Tuning a minibinder against a PadR family regulator

A tyrosine sits on a helix at the heart of this binding site, offering both an aromatic ring and a hydroxyl group, with a glycine and a proline close by. It belongs to our target, a PadR family transcriptional regulator from Oceanicaulis.

The target sequence is: MTDSEAKLDRQMRKGLLGLAALSALAGSPQHGYALAQSLHAVFGASIPEGTLYPLLSGFEAEGWVGTEWDTSRPGPARKVYKITESGREALQRLGTRFAHLADAIQEGF

The starting binder, an 84-residue helical protein, is: KFKMAYDFVKTFQGFMPDNPEKYKKMKKLADDFAEALEKAKTDEEILEAIEETVEELYKIIGDDDEDDKEDAIDVLFKIVKKEQ

Modelled complex:
């Protein structure tokens, strides 16, 4: 893999992280650490806290996810994220746009 | 007041289990941030508080990526303006 190819690949994965995170939460509610592990399995690379948490906070501010603090374990409480109906609608619209773009790229313009 | 902005900083504790010194630093940072926001009277003062807090936060978590810090600043500014 060339340096230019590696750079483009990193930029592509970072741009898709939000859609992937929203999709993962549509499958089940998760705390941030579990979500990061789910995304790592899909992307094949570690997801930095500093990249993921602002994204999730933005989703919360937009109303696409709701949060609750989980205090059922020893240690500091952990925030659990759950997709809202508004978030599911946004995911549906964005997923449709992504699928169209992916098809166009593969088939040629 | 500014509960969501406070929670933004505190949320990073969830990525660092079993590190009590970082937990203390995060709590103090969140408290200092909330205090600075209460005193800020202009958007410029709000932005300065956010920038200082994000810089310190990212030092604590060991992330010096400028794009990540800029994203965090943008999100926090939106949150703070919404909570005013």
């Amino acid at each position: 893999m060339t340096d230019s190819e590696a750079k483009l690949d990193r930029q592509m994965r970072k741009g898709l992280l939000g859609l992937a995170a929203l999709s993962a939460l549509a499958g089940s509610p998760q705390h941030g650490y579990a979500l990061a592990q789910s995304l790592h399995a899909v992307f094949g690379a570690s997801i930095p806290e500093g990249t993921l948490y602002p994204l999730l906070s933005g989703f919360e501010a937009e109303g696409w996810v709701g949060t609750e603090w989980d205090t059922s374990r020893p240690g500091p409480a952990r925030k659990v994220y759950k997709i809202t109906e508004s978030g599911r609608e946004a995911l549906q619209r964005l997923g449709t746009r992504f699928a169209h773009l992916a098809d166009a790229i593969q088939e040629g313009f | 007041k500014f509960k969501m902005a406070y929670d933004f900083v505190k949320t990073f504790q969830g990525f660092m289990p079993d590190n009590p010194e970082k937990y203390k630093k995060m709590k103090k940072l969140a408290d200092d941030f909330a205090e600075a926001l209460e005193k800020a009277k202009t958007d410029e003062e709000i932005l300065e508080a956010i920038e200082e807090t994000v810089e310190e936060l990212y030092k604590i978590i060991g992330d010096d990526d400028e794009d990540d810090k800029e994203d965090a600043i943008d999100v926090l500014f939106k949150i703070v303006k919404k909570e005013q």

Structures and outcomes alike come from computed predictions of the interface, not from measurements.

The tyrosine is the target's Y53. The binder's first helix lies across it and reaches target W69 and K79 on neighboring strands, while its fourth helix runs past target T51, P54 and S57. Each variant is built on the best design so far, the current lead. Mutations always refer to the binder.

What does D63H do to a loop aspartate that only grazes target P48, G50 and T51? Predicted affinity increases, and this becomes the current lead. The histidine settles against P48 and G50, probably because a flat ring suits that uncharged patch better than a carboxylate does.

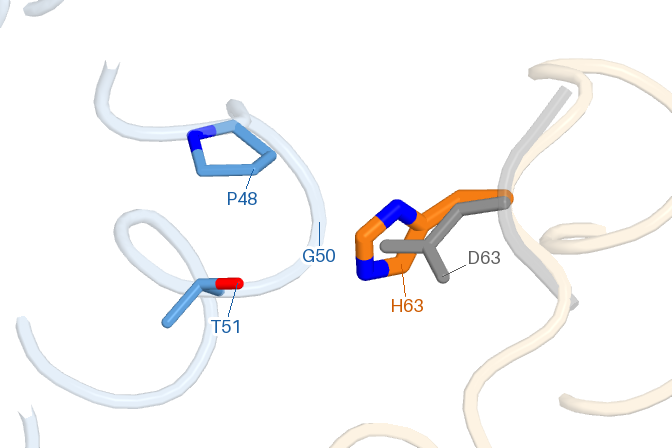
D63H beside target P48, G50 and T51, with the old side chain gray, the new one orange and target residues blue. Each close-up shows one of several predicted models, with close polar atoms joined by dashes; the description keeps to bonds found in a majority of the models.

How do T11V and P17A fare together? Binder T11 rests on target Y53 and hydrogen bonds to K79, while P17, in a loop, has no lasting contact. The pair is computed to be favorable and is kept. V11 lies against target Y53, W69 and K79, and A17 reaches P76. Binder D7, K10 and I79 gain contacts with target K79, W69 and S57 respectively, though binder D71 loses a salt bridge to K14. Valine may suit the aromatic surroundings, but neither mutation can take the credit alone.

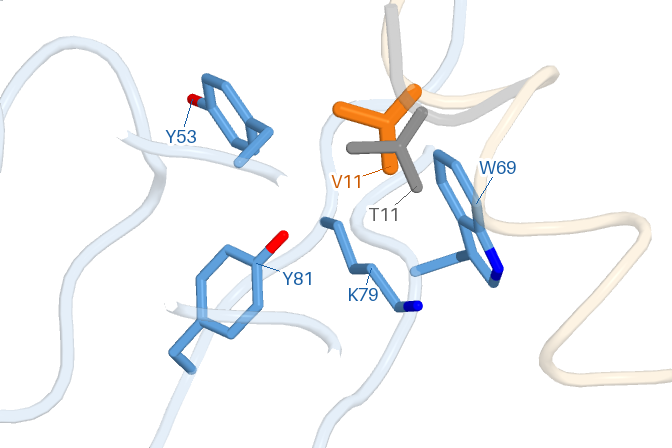
T11V among target Y53, W69, K79 and Y81.

What about K10R with D68F? Binder K10 leans on target W69, and D68 forms a salt bridge with K14 and a hydrogen bond with T51. Predicted affinity decreases sharply, and the binder can no longer be placed reliably. Phenylalanine can make neither of the aspartate's polar interactions, a plausible cause, although the arginine may contribute.

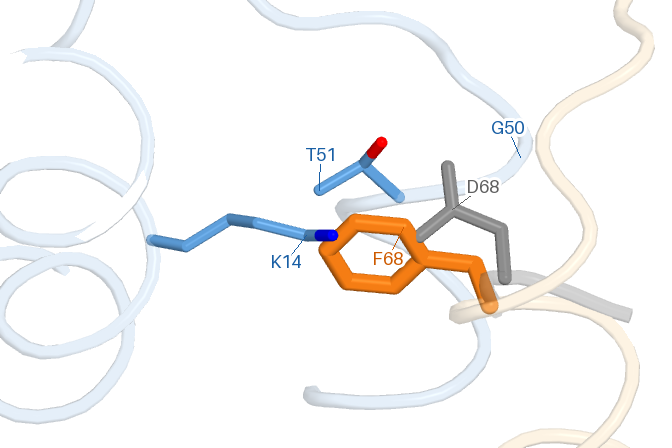
D68F near target K14, G50 and T51.

Can M16Y matter, when this methionine at the end of the first helix has no stable contact with the target? The mutation is computed to be favorable and joins the current lead. The tyrosine finds no steady partner either, and binder D7 loses its salt bridge to K79 while K10 leaves W69. The contacts do not explain the gain.

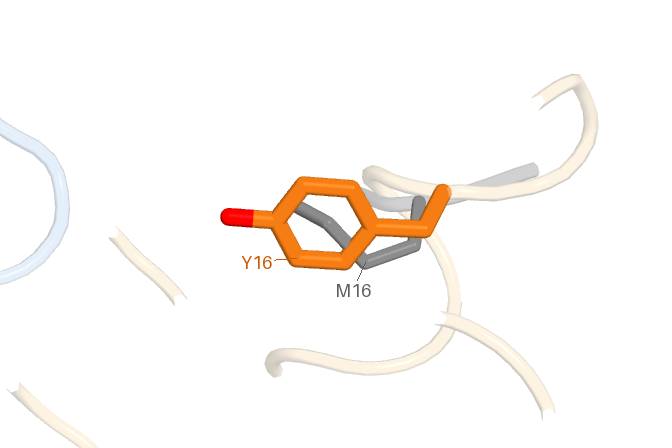
M16Y, with no target residue near enough to draw.

What happens when D7E lengthens an aspartate that touches target W69 and hydrogen bonds to it? Predicted affinity is essentially unchanged, so the current lead stays. Glutamate keeps those interactions and adds a salt bridge to target K79, but it also approaches the negatively charged E60. Attraction and repulsion may roughly cancel.

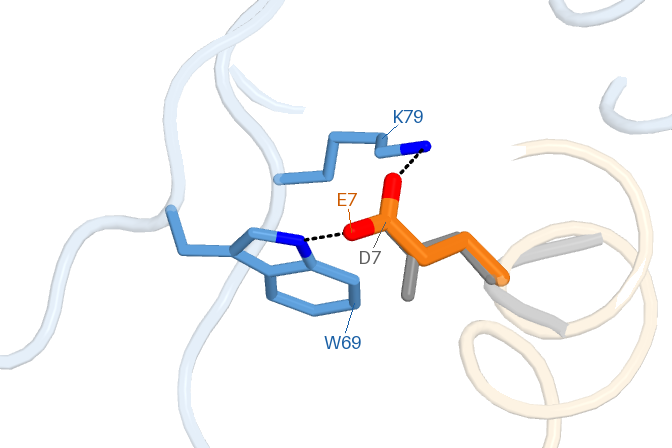
D7E beside target W69 and K79.

How does the first helix take G14P, at a glycine that just brushes target P76? Predicted affinity decreases. The proline makes only glancing contact with target R78, and binder V11 comes off W69, although D7 regains its salt bridge to K79. Proline restricts the backbone, and with these neighbors it may shift the helix for little return.

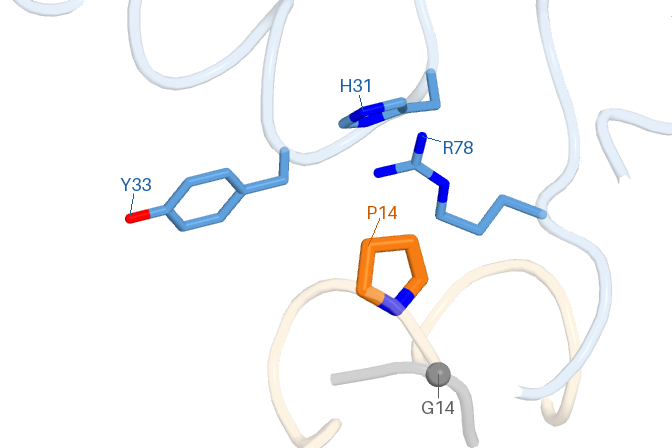
G14P near target H31, Y33 and R78, with the old binder laid onto the new pose.

What does F12W make of the spot where phenylalanine lies on target E49 and Y53? It is computed to be strongly unfavorable. Tryptophan keeps both partners and adds G50, and binder D71 recovers its salt bridge with K14, so the contacts alone do not account for the drop. Perhaps the larger ring sits awkwardly in the space available.

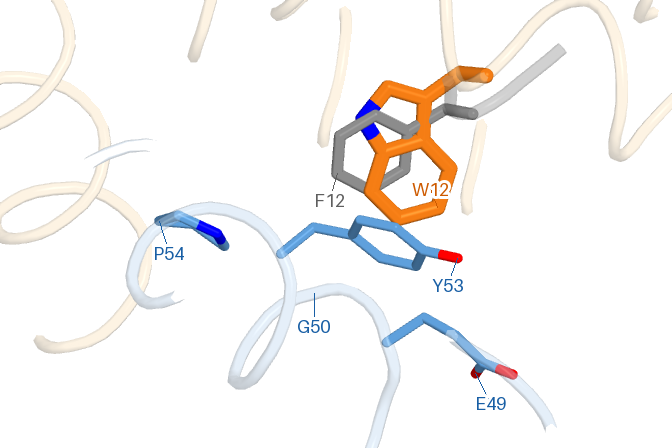
F12W against target E49, G50, Y53 and P54.

What if D7E comes with K24E and A30G? Binder D7 engages target W69, whereas K24 and A30 sit in the second helix without regular target contact. The combination is computed to be unfavorable. E7 again pairs with target K79 close to E60, and binder K10 returns to W69. Since D7E alone is neutral, suspicion falls on the second-helix mutations, which may unsettle the binder's own fold.

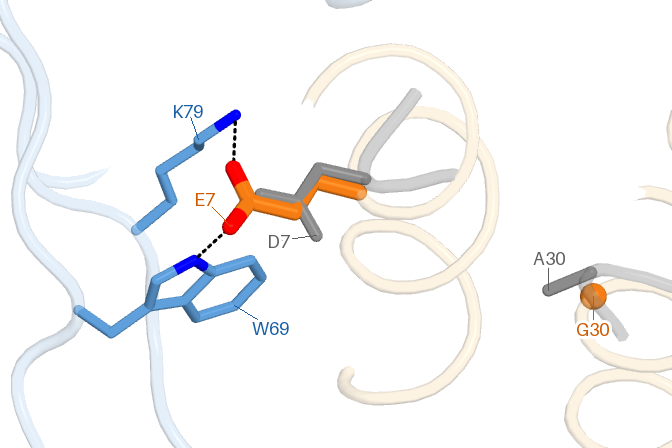
D7E and A30G, shown with target W69 and K79.

How does the design respond to D7F, Y23W and D67W? Binder D7 hydrogen bonds to target W69, while Y23 and D67 skim P76 and K14 respectively. Predicted affinity decreases steeply, leaving no trustworthy model of the complex. Added bulk or the loss of acids near target lysines could be responsible, and the effects cannot be separated.

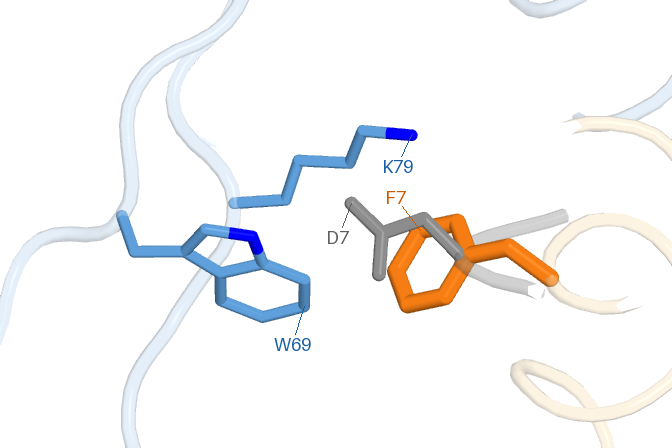
D7F next to target W69 and K79.

What comes of F8L, F15Y and D68N? Binder F8 covers target P54 and S57, F15 rests on E49 and Y53, and D68 bonds with K14 and T51. Together they are computed to be highly unfavorable. L8 touches Y53 in place of the old partners, Y15 keeps only E49, and N68 holds the T51 hydrogen bond without the salt bridge. Binder H63 also slips off G50. Each substitution looks conservative, but their losses may add up.

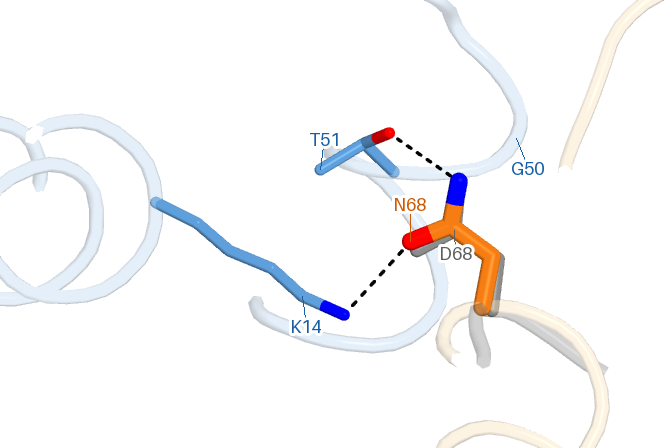
D68N with target K14, G50 and T51.

What do D7E and A30G do without K24E? As before, D7 touches target W69 and A30 has no stable target partner. Predicted affinity decreases, even though E7 bridges to target K79 and binder K10 and F12 gain contact with W69 and G50. Comparison with D7E alone points to A30G. Glycine is a poor helix former, so it probably loosens the scaffold behind the interface.

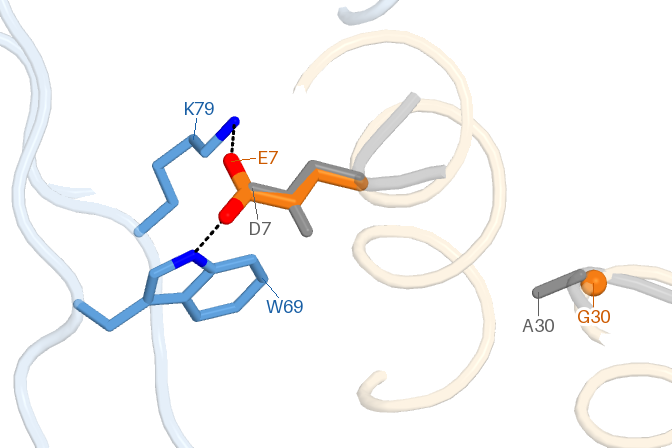
The D7E and A30G pair, with target W69 and K79.

How does F8V fare, replacing the ring that lies over target P54 and S57? There is a large decrease in predicted affinity. Valine gives up both contacts and scarcely reaches Y53. Like leucine earlier, it seems unable to cover the surface that phenylalanine spans, and this time no other mutation shares the blame.

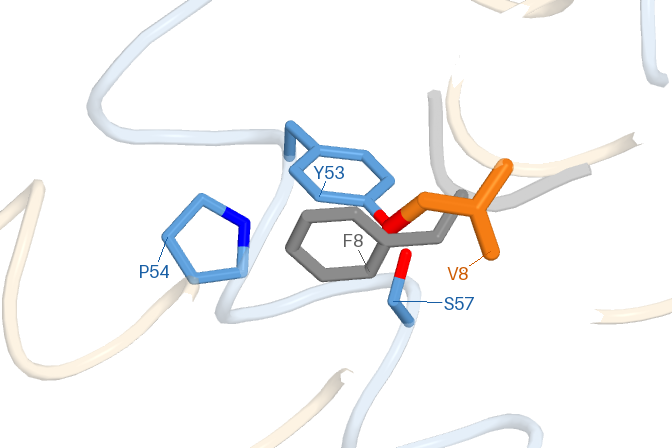
F8V near target Y53, P54 and S57.

What happens when D7E, G14P and F15G arrive together? Binder D7 contacts target W69, G14 grazes P76, and F15 sits against E49 and Y53. Predicted affinity increases, and all three mutations enter the current lead. E7 forms its salt bridge with K79, and P14 now nestles against P76 and R78. G15 has no lasting contact, but binder Y16 gains a hydrogen bond to E49, F12 reaches G50 and K10 returns to W69.

Alone, D7E is neutral and G14P is computed to be unfavorable, so context may matter here. Removing the bulky ring could let the end of the helix reseat around the proline. F15G is not tested alone, however, so its share is unknown.

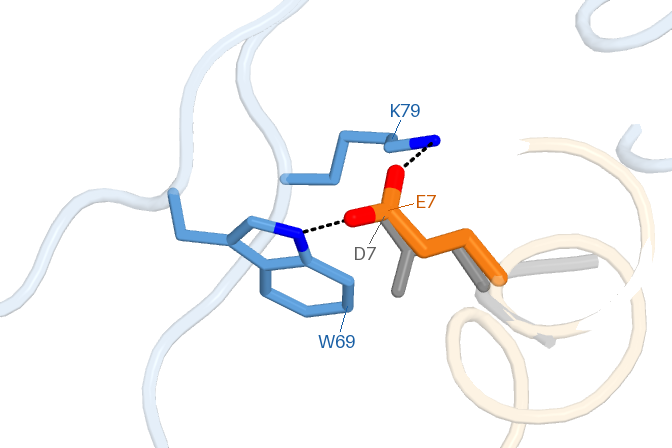
D7E alongside target W69 and K79.

What is the effect of M4D, V11N and H63N? Binder M4 lies on target E60 and A61, V11 on Y53 and K79, and H63 on P48 and G50. The set is computed to be very unfavorable, and no dependable binding arrangement emerges. An acid beside E60 and a polar amide in place of valine are both plausible liabilities, though no mutation is isolated.

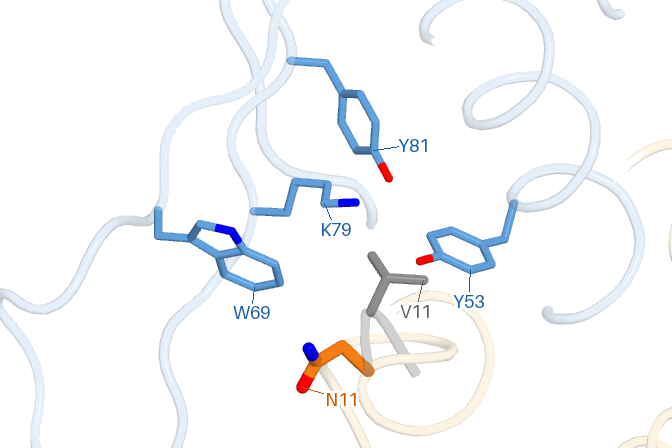
V11N amid target Y53, W69, K79 and Y81.

And M4H, E7F and F8W, all along the first helix? M4 touches target E60 and A61, E7 engages W69 and K79, and F8 covers P54 and S57. Predicted affinity decreases greatly, and the binder's position becomes uncertain. The new rings may crowd this face, and phenylalanine cannot replace the glutamate's salt bridge.

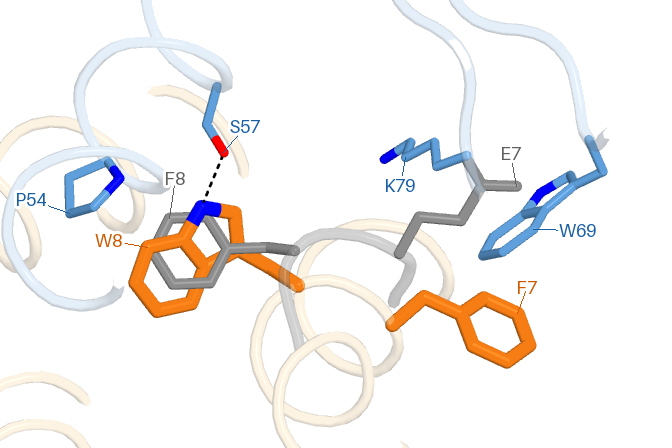
F8W and E7F with target P54, S57, W69 and K79.

What does A72D do where a fourth-helix alanine sits against target P54? This single mutation is computed to be strongly unfavorable, with no reliable placement of the binder. It likely forces a larger, charged group against the nonpolar proline ring, where the carboxylate would shed water without gaining a partner.

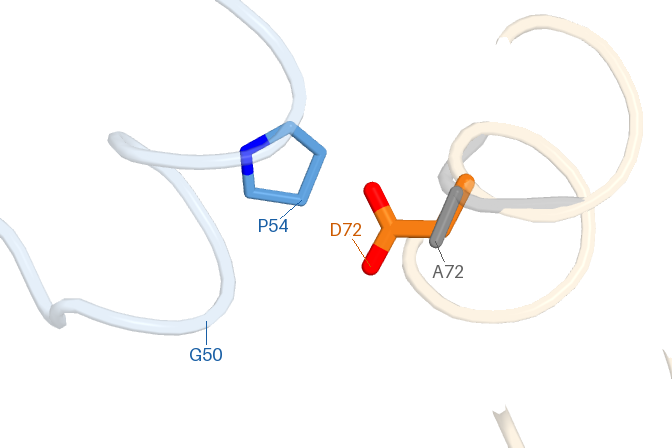
A72D near target G50 and P54, with the variant laid onto the earlier design's pose.

How does F12I compare with the phenylalanine now spanning target E49, G50 and Y53? Predicted affinity decreases by a wide margin. Isoleucine only brushes Y53, and although binder V11 gains a backbone hydrogen bond to that tyrosine, E7 loses its hold on W69. Taken with F12W, this suggests that the spot selects for phenylalanine's size and shape, beyond simple hydrophobicity.

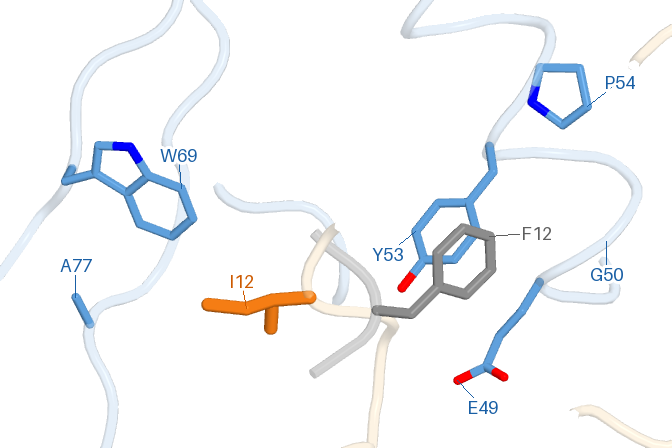
F12I with target E49, G50, Y53, P54, W69 and A77.

What about E7W, at the glutamate that hydrogen bonds to target W69 and pairs with K79? It is computed to be highly unfavorable. Tryptophan still lies against W69, but the polar interactions vanish, and binder K10 and P14 come away from W69 and P76. Aromatic contact apparently cannot stand in for what an acid provides here.

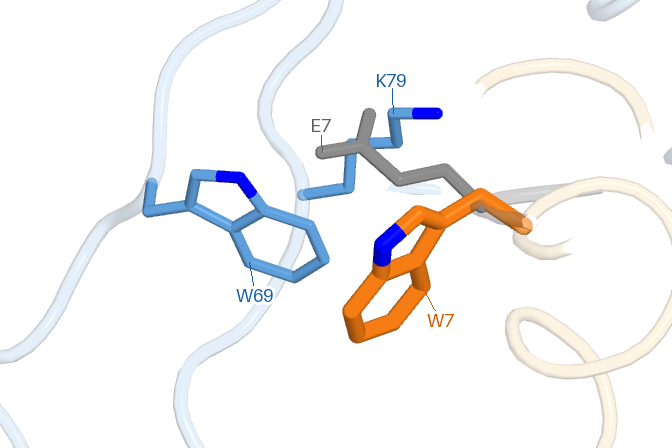
E7W beside target W69 and K79.

The best design overall is the one formed by adding D7E, G14P and F15G to the earlier D63H, T11V, P17A and M16Y. Its predicted affinity is far higher than that of the starting binder, and its interface is modelled with confidence.

Its sequence is: KFKMAYEFVKVFQPGYADNPEKYKKMKKLADDFAEALEKAKTDEEILEAIEETVEELYKIIGHDDEDDKEDAIDVLFKIVKKEQ

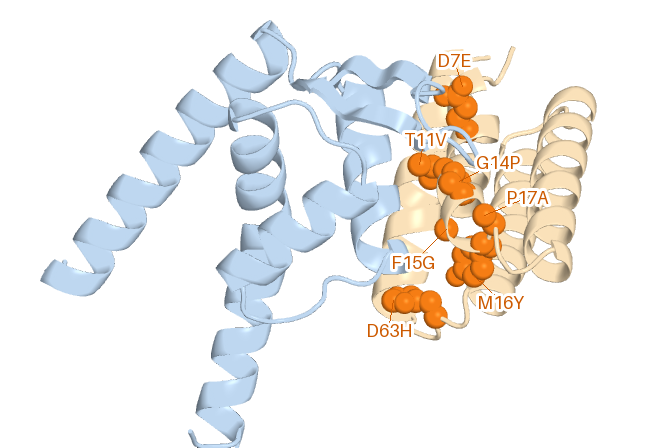
The whole final complex, with the target pale blue, the binder pale orange and side chains that differ from the start as orange spheres.

For this target, the predictions favor a closely fitted nonpolar center. That means phenylalanine at binder position 8 over target P54 and S57, phenylalanine at 12 over E49, G50 and Y53, and a small alanine at 72 against P54. Histidine at 63 suits the P48 and G50 patch. Valine at 11 and methionine at 4 extend the packing, although they change only alongside other mutations.

Around that center, the predictions favor acids facing the target's lysines: aspartate or glutamate at binder position 7 near W69 and K79 and, on less direct evidence, aspartate at 68 near K14 and T51. Binder P14, G15, Y16 and A17 are best treated as a unit that meets target E49, P76 and R78. The computed results argue against shrinking F8, changing the shape of F12, putting a large aromatic at 7 or an acid at 72, and placing glycine at 30 in the supporting helix.